# Mutating a nanobody against an XRE family transcriptional regulator

The target, an XRE family transcriptional regulator from Enterobacterales (possibly one domain of it): MLKSSEVKLAKIIADLAIFLEFTSEELLDPDAAVEAMEQVAAELQLLDDEERSNLANIFIDLSNEYEGDKSEYVRDLPESLGLI

The starting nanobody, numbered sequentially rather than by an antibody scheme: QVQLVESGGGLVQAGGSLRLSCAASGFISRRSILAWYRQAPGKEREWVAAISYSGDSTRYADSVKGRFTISRDNAKNTVYLQMNSLKPEDTAVYYCNVEEPLYAGGSINYWGQGTQVTVSA

Predicted structure:
């Protein structure tokens, strides 16, 4: 129940991050995309150590639901977002 | 997770040419900068050339400008350094580098193991 909602919220974050990273720069300003993700990282820094570790593990598990570059991008989110 | 393997080094006479390759495995984000560095014996590692992910922006150290060309083949995930008019002072171990900015601040740098270039007089 609580774990299921945490996984669903993490998947939403991952899907939005993928949109921001993989949308062509003709359609989406890359600087605006990075600024949005920096704000996400800043909010995630408010989590305590256990919460950050749990979320990092969820992203790693979720990465297996994606293919190719998207899977690797999601697997790298814990580090790029400062969760680890 | 990015692994870099340089190749193409060797022994060449002054005035000659070499082409270095850097094969990347793993994901390289569109935010990354790809570069070549070199380190001569007893010297600090120095930047040589850089190229944006798209390939549209290139930059060169003054010491190599006009002689070296950095390029990228996105389809092969490979970066090249064409070195012409080589001089003995170009002798060094050449390293491929990928710099990835992090959203939380800072960056990660990936390095290859290097390839030796030796230019004889």
């Amino acid at each position: 129940m609580l774990k299921s909602s945490e996984v669903k919220l993490a998947k939403i974050i991952a899907d939005l991050a993928i949109f921001l990273e993989f949308t062509s720069e003709e359609l989406l300003d890359p600087d605006a995309a990075v600024e949005a993700m920096e704000q996400v990282a800043a909010e995630l820094q408010l989590l305590d150590d256990e919460e950050r570790s749990n979320l990092a593990n969820i992203f790693i598990d979720l990465s297996n639901e994606y293919e190719g570059d998207k899977s690797e991008y999601v697997r790298d989110l814990p580090e790029s977002l400062g969760l680890i | 997770q990015v692994q870099l393997v340089e190749s193409g080094g060797g022994l060449v006479q002054a005035g000659g040419s070499l082409r270095l390759s850097c094969a990347a495995s793993g994901f390289i984000s569109r935010r990354s900068i790809l570069a070549w560095y070199r380190q001569a014996p007893g010297k600090e590692r120095e930047w040589v050339a850089a190229i944006s992910y798209s390939g549209d922006s290139t930059r060169y150290a003054d010491s190599v400008k006009g002689r070296f060309t950095i390029s990228r083949d996105n389809a092969k995930n490979t970066v090249y350094l064409q070195m012409n008019s080589l001089k003995p002072e170009d002798t060094a171990v050449y390293y491929c580098n990928v710099e990835e900015p992090l959203y939380a601040g800072g960056s990660i740098n990936y390095w290859g193991q290097g390839t030796q270039v030796t230019v004889s007089a």

All structures and binding outcomes here were computed, not measured.

## Round 1: Tyr103Arg

With Tyr103Arg, predicted affinity fell sharply. In the starting design, the first reference, Tyr103 of CDR3 packed against target Met37, Tyr73, Ser80 and Leu81. It also hydrogen-bonded to Tyr73 and made a backbone-to-backbone hydrogen bond with Ser80. The variant could not be placed reliably, probably because a flexible, charged side chain suited this largely nonpolar patch poorly.

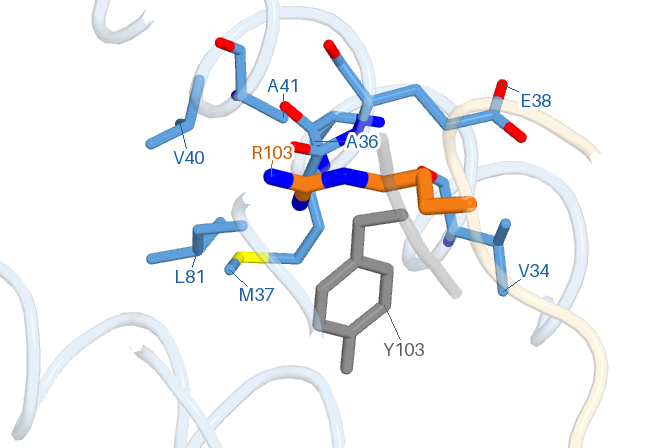
Tyr103Arg overlaid on the reference pose near target Met37, Glu38 and Leu81, with the old side chain gray, the new one orange and target residues blue. The close-ups each come from a single predicted structure, whose polar contacts are dashed; only those that persist from model to model count as bonds in the text.

## Round 2: Ala104Phe

The Ala104Phe variant was predicted to be a weaker binder than the reference. Ala104 of CDR3 had touched target Leu81 and paired its backbone with that of Ser80. No dependable pose emerged with phenylalanine, whose ring may have been too bulky for such a close backbone approach.

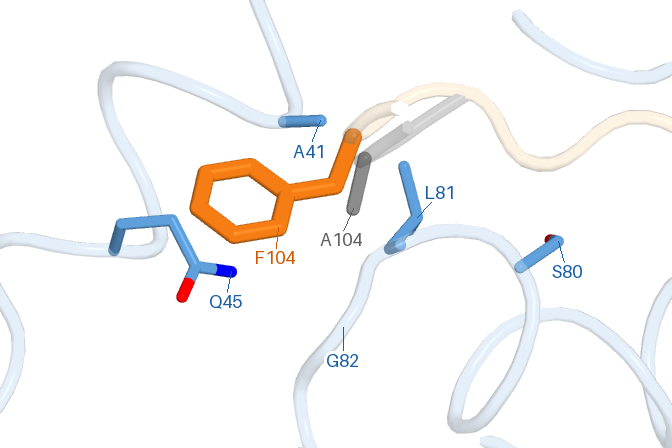
Ala104Phe near target Ser80, Leu81 and Gly82.

## Round 3: Tyr103Trp and Ala104Ser

The variant combining Tyr103Trp and Ala104Ser was expected to associate far less readily than the reference. Both original residues had hydrogen-bonded to the backbone of target Ser80, and the new pair left the binding mode uncertain. Tryptophan was aromatic but larger and lacked the hydroxyl, while serine added polarity beside target Leu81. Either could have been responsible.

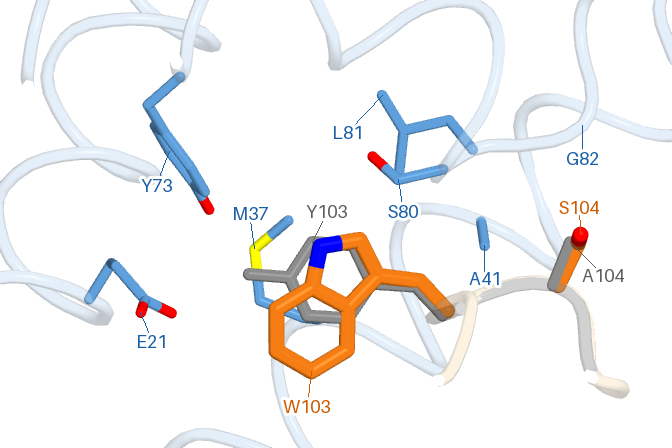
Tyr103Trp and Ala104Ser near target Met37, Tyr73, Ser80 and Leu81.

## Round 4: Arg30Tyr and Tyr103Lys

Arg30Tyr together with Tyr103Lys brought a large drop in computed affinity. Arg30 of CDR1 had bonded to target Glu21 through its backbone, but the variant gave no trustworthy pose in which to check that contact. Although the mutations were not separated, lysine at 103 echoed Round 1 by replacing a well-packed ring with a charged chain.

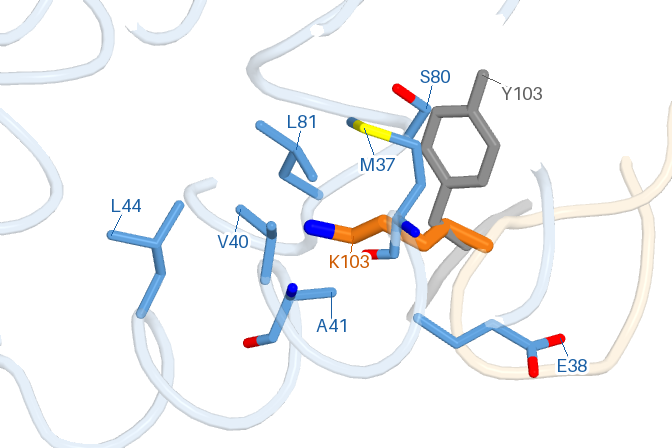
Tyr103Lys overlaid on the reference pose near target Met37, Glu38 and Leu81.

## Round 5: Arg30Ser

Set against the reference, Arg30Ser was predicted to be a roughly equivalent binder. Serine kept the hydrogen bond to target Glu21, which came from the binder's backbone and so did not require arginine. The mutation was not carried forward.

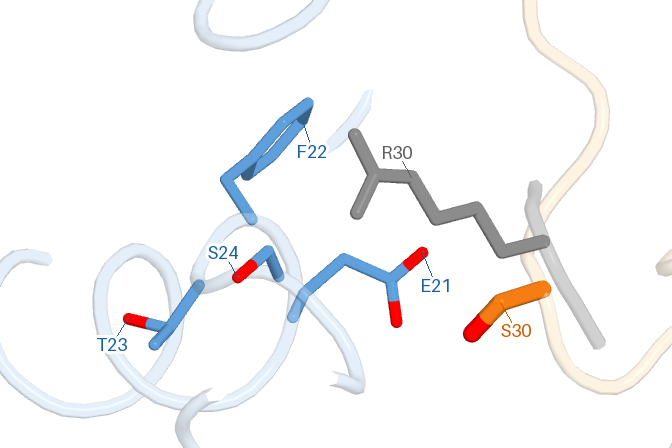
Arg30Ser beside target Glu21, Phe22 and Thr23.

## Round 6: Phe27Trp and Arg30Tyr

The Phe27Trp and Arg30Tyr variant was modelled as associating less readily than the reference. Phe27 of CDR1 had rested against target Phe22, Asp69, Glu72 and Tyr73, with a backbone hydrogen bond to Glu72. Tryptophan kept the packing and reached Glu21, but lost that bond.

Tyr30 retained its backbone bond to target Glu21 and packed against it, and binder Ser29 gained a hydrogen bond to the same residue. The added contacts brought no net benefit, perhaps because the larger rings shifted the loop.

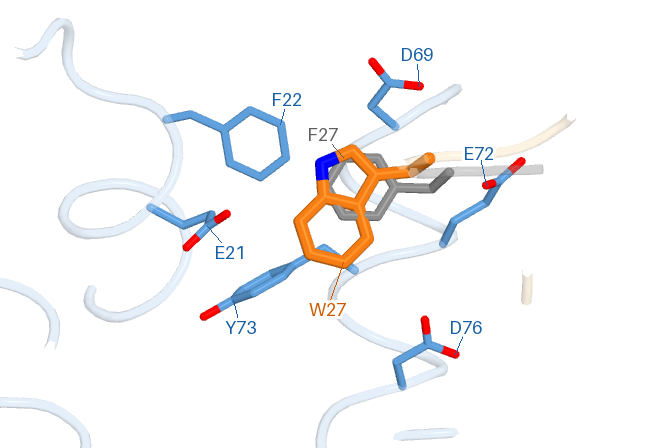
Phe27Trp among target Glu21, Phe22, Asp69, Glu72 and Tyr73.

## Round 7: Arg30Ser and Leu102Ala

Predicted affinity went down with Arg30Ser and Leu102Ala. Leu102 of CDR3 had packed against target Ser80, and the variant could not be positioned with confidence. Because Arg30Ser alone had been neutral, the loss probably came from alanine at 102 or from the combination.

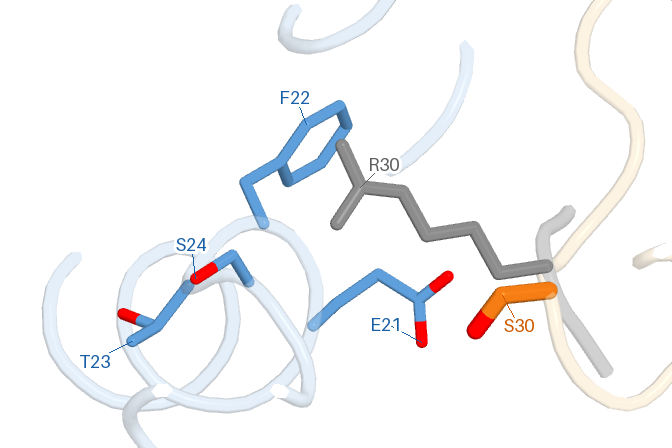
Arg30Ser near target Glu21, Phe22 and Thr23.

## Round 8: Ser52Lys

The Ser52Lys variant was predicted to be a stronger binder and became the reference. Neither serine nor lysine at this CDR2 position touched the target consistently, and binder Arg31 lost its salt bridge with target Glu21, so the contacts did not explain the gain. Added positive charge may have favored the approach to this acidic surface.

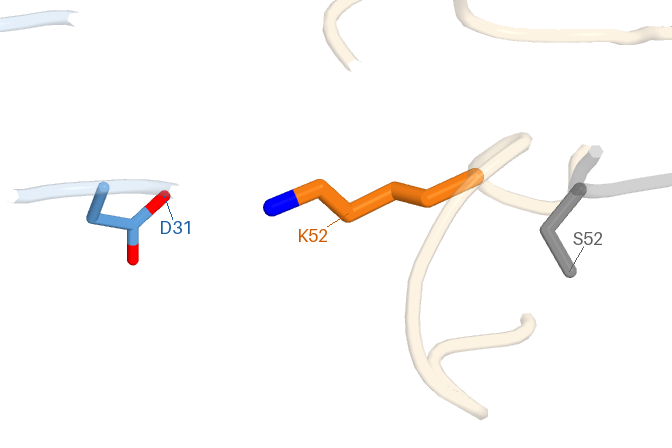
Ser52Lys with target Asp31.

## Round 9: Phe27His and Ser29Asp

With Phe27His and Ser29Asp, the nanobody was expected to associate less readily than the reference. Histidine preserved most of the ring packing and the backbone bond to target Glu72, and it hydrogen-bonded to Glu21. Ser29 in CDR1 had only grazed Glu21, whereas aspartate put a negative charge close to it. Repulsion was a plausible cause, though the more polar ring at 27 could also have contributed.

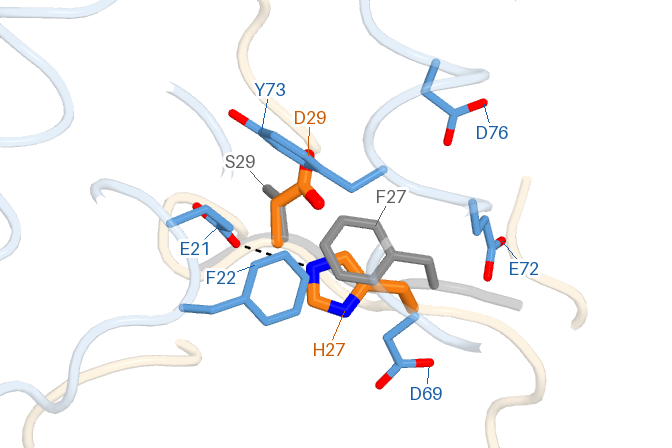
Phe27His and Ser29Asp near target Glu21, Phe22, Glu72 and Tyr73.

## Round 10: Ser54Gly and Glu100Asp

Ser54Gly with Glu100Asp raised the computed affinity, and both were carried into the new reference. In CDR2, glycine gave up the hydrogen bond from Ser54 to target Glu25 and only brushed Glu25 and Pro30. In CDR3, Glu100 had lain near the like-charged target Asp76, while the shorter aspartate made no consistent contact. Binder Arg30 also gained packing against target Pro30. Reduced repulsion or a freer CDR2 turn could each have helped.

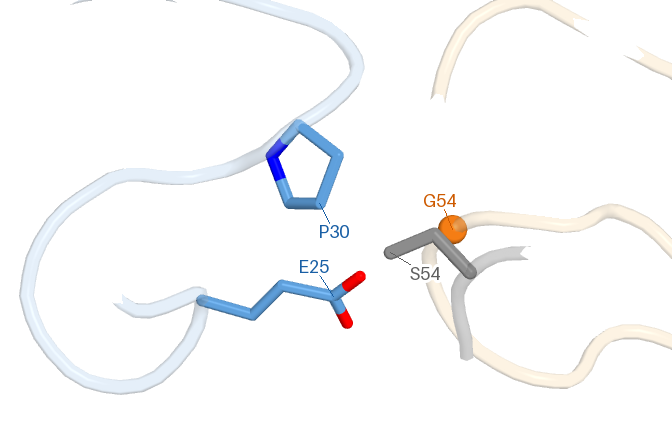
Ser54Gly beside target Glu25 and Pro30.

## Round 11: Phe27Tyr and Leu102Asp

The Phe27Tyr and Leu102Asp variant was predicted to be a much weaker binder than the reference. No reliable complex was obtained. Tyrosine added a hydroxyl to the ring lying against target Phe22 and Tyr73, and aspartate replaced the leucine on target Ser80. An acid there may have been repelled by nearby Glu79, but its effect was not isolated.

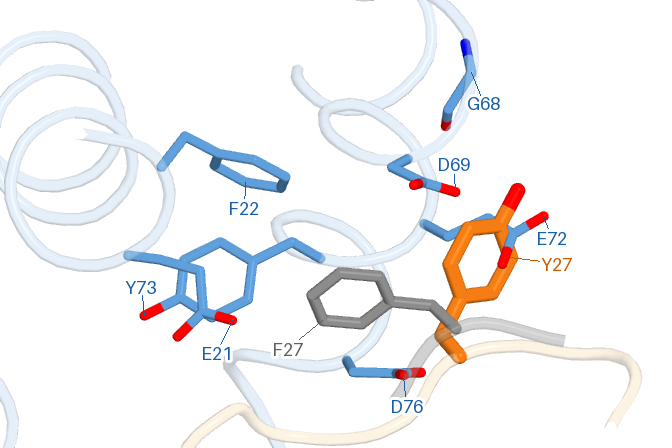
Phe27Tyr overlaid on the reference pose near target Phe22, Asp69, Glu72 and Tyr73.

## Round 12: Arg31Ala and Gly55Ile

The variant carrying Arg31Ala and Gly55Ile was modelled as associating far less readily. In the reference, Arg31 of CDR1 packed on target Val34, and Gly55 of CDR2 made a backbone hydrogen bond to target Glu25. The variant's pose was unresolved. Alanine removed reach and positive charge, while branched isoleucine may have resisted a backbone shape open to glycine.

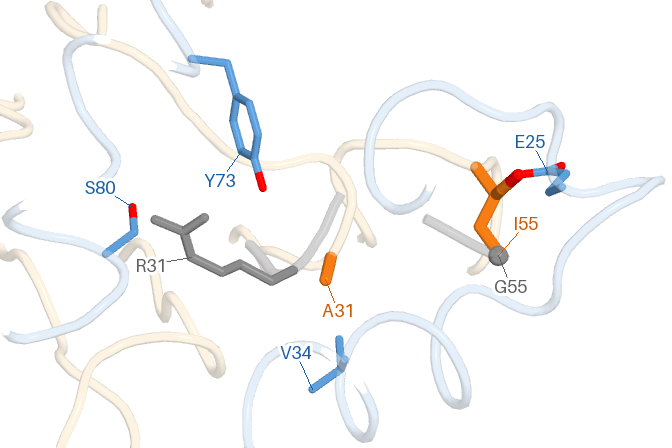
Arg31Ala and Gly55Ile with target Glu25, Val34 and Tyr73.

## Round 13: Arg30Ile and Tyr103Asn

Predicted affinity dropped steeply with Arg30Ile and Tyr103Asn. By now Arg30 was doing more than at the start, hydrogen-bonding to the backbone of target Leu20, Glu21 and Thr23 and packing against Glu21 and Pro30. Isoleucine had no side-chain donors for those bonds, and asparagine was probably too small and polar to replace the ring at 103. No convincing pose remained to distinguish these effects.

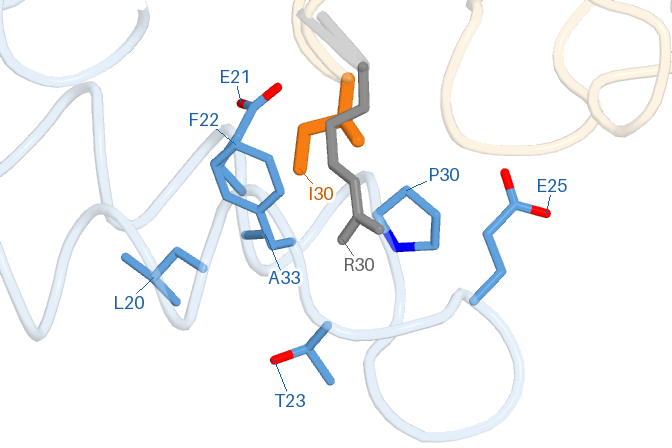
Arg30Ile near target Leu20, Glu21, Thr23 and Pro30.

## Round 14: Phe27Tyr and Arg31Gly

Compared with the reference, the Phe27Tyr and Arg31Gly variant was predicted to be a weaker binder. Tyr27 retained the contacts of phenylalanine and added a hydrogen bond to target Glu21. Gly31, however, hardly reached target Val34, where arginine had packed. This pointed to position 31 as the likelier cause, without clearing the tyrosine.

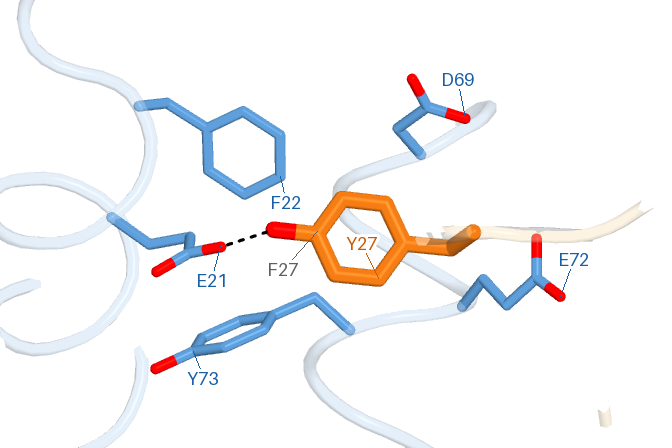
Phe27Tyr among target Glu21, Phe22, Asp69, Glu72 and Tyr73.

## Round 15: Lys52Thr

The Lys52Thr variant was expected to associate far less readily than the reference. In the current reference, Lys52 formed a salt bridge with target Asp31, a contact not evident in Round 8. Short, neutral threonine could not supply it, and the variant had no well-defined pose. Both single mutations at 52 thus suggested that a long, positive side chain mattered there.

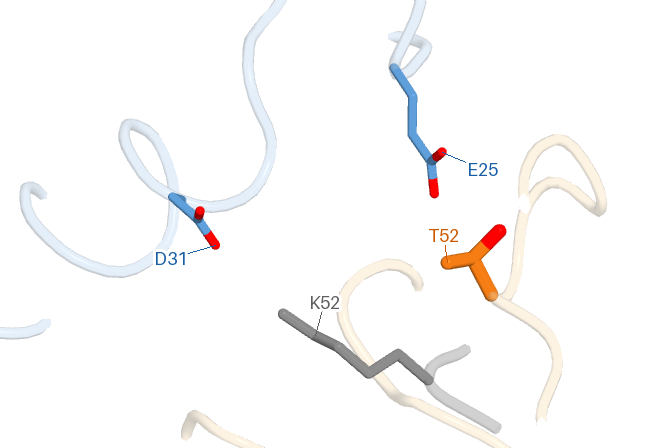
Lys52Thr near target Glu25 and Asp31.

## Round 16: Tyr53Arg and Leu102Gly

Computed affinity rose with Tyr53Arg and Leu102Gly, and this variant became the reference. Arg53 in CDR2, like the tyrosine before it, only skimmed target Glu25. Gly102 lost most of leucine's contact with target Ser80. Nearby, binder Tyr103 gained packing on target Glu38, while Ala104 lost its packing on Leu81.

Arginine may have improved the overall charge match. Glycine may have let CDR3 settle differently, a backbone freedom that alanine and aspartate had not offered. Neither mutation was tested alone.

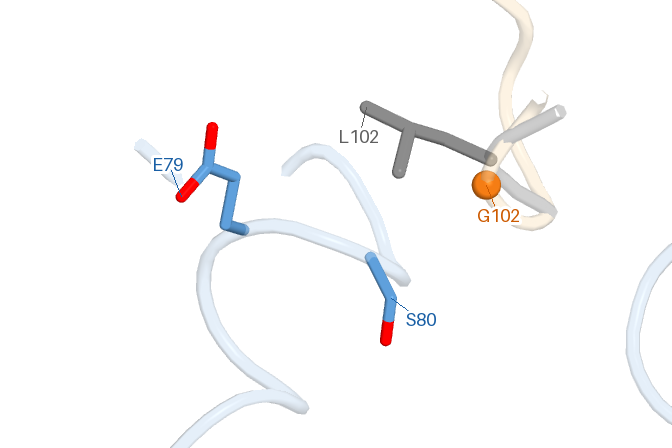
Leu102Gly beside target Glu79 and Ser80.

## Round 17: Ile108Glu

The Ile108Glu variant was predicted to be about as good a binder as the reference, and it was not retained. Ile108 of CDR3 had packed against target Glu79, whereas glutamate placed a like charge near it. The contacts did not explain this tolerance, although a flexible side chain exposed to water could have eased the repulsion.

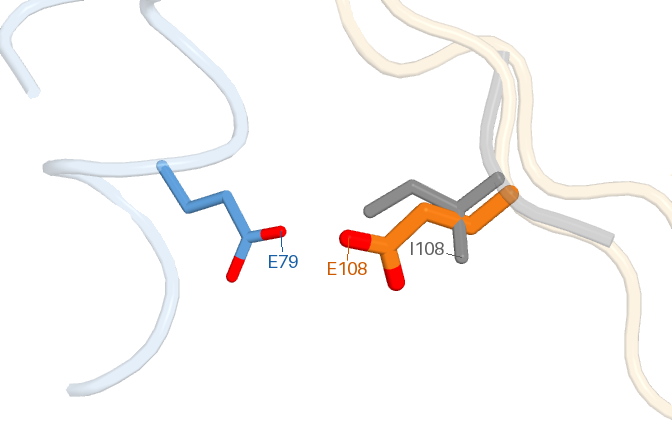
Ile108Glu beside target Glu79.

## Round 18: Arg31Asn and Gly54Ser

The variant with Arg31Asn and Gly54Ser was modelled as associating less readily than the reference. Asparagine still packed on target Val34 but lost the salt bridge that Arg31 now made with Asp76. Ser54, like glycine, made only glancing contact with target Glu25 and Pro30, and its original hydrogen bond did not return.

Binder Ser29 also lost a hydrogen bond to target Glu21, while binder Asp100, which lay near Asp76 in this reference, no longer did so. The missing salt bridge was a likely contributor, though serine may have shared the cost.

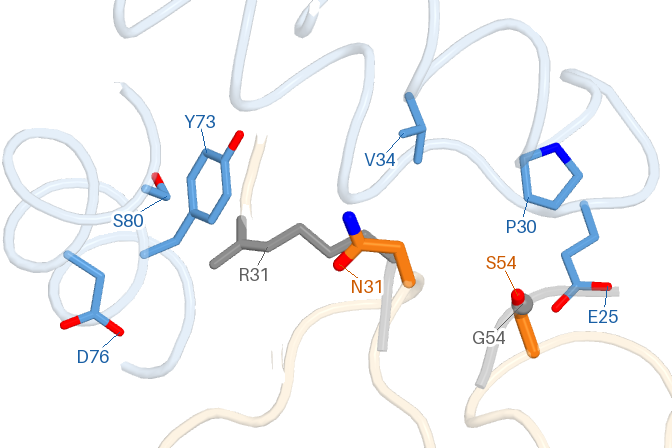
Arg31Asn and Gly54Ser with target Glu25, Pro30, Val34 and Asp76.

## Round 19: Gly54Thr

Gly54Thr lowered the predicted affinity. Threonine packed against target Glu25 and Pro30, which glycine had scarcely touched, so more contact did not mean a better design. Together with the serine variants, this suggested that the CDR2 turn benefited from glycine's flexibility or small size.

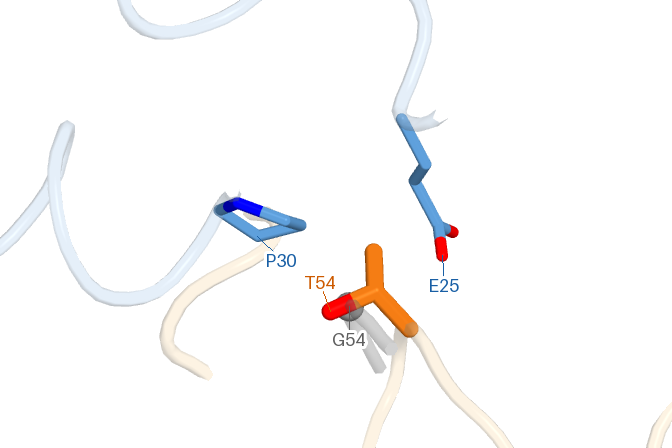
Gly54Thr beside target Glu25 and Pro30.

## What the predictions favor

The best design was the Round 16 variant, carrying Ser52Lys, Tyr53Arg, Ser54Gly, Glu100Asp and Leu102Gly. It was predicted to bind far better than the starting nanobody, with moderate confidence in the modelled interface.

Its sequence: QVQLVESGGGLVQAGGSLRLSCAASGFISRRSILAWYRQAPGKEREWVAAIKRGGDSTRYADSVKGRFTISRDNAKNTVYLQMNSLKPEDTAVYYCNVEDPGYAGGSINYWGQGTQVTVSA

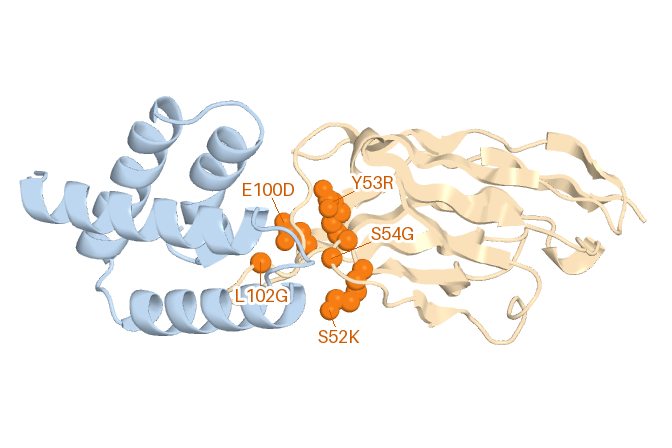
The whole final complex, with the target pale blue, the binder pale orange and the side chains that differ from the start shown as orange spheres.

The predictions favored two aromatic anchors on the binder. Tyr103 packed against target Met37, Glu38, Tyr73, Ser80 and Leu81 and hydrogen-bonded to Tyr73, while it and the small Ala104 paired with the Ser80 backbone. Phe27 lay against target Glu21, Phe22, Asp69, Glu72 and Tyr73. No variant replacing any of these binder residues matched its reference, although most carried a second mutation.

Around the anchors, the models favored long, positive side chains: Lys52 facing target Asp31, Arg31 reaching Asp76 and Val34, and Arg30 bonding to the backbone of Leu20, Glu21 and Thr23. The evidence was clearest for Lys52, whereas position 30 had tolerated serine early on. Glycine was preferred at 54, beside the backbone bond from Gly55 to target Glu25. Arg53 with Gly102, and Asp100 with Gly54, were supported only as pairs.

The predictions argued against replacing the ring at 103, adding bulk at 54, 55 or 104, and removing positive charge at 31 or 52. Acids at 29 and 102 appeared only in poorer variants, though one at 108 was tolerated. Extra contacts alone were no guide to a better design.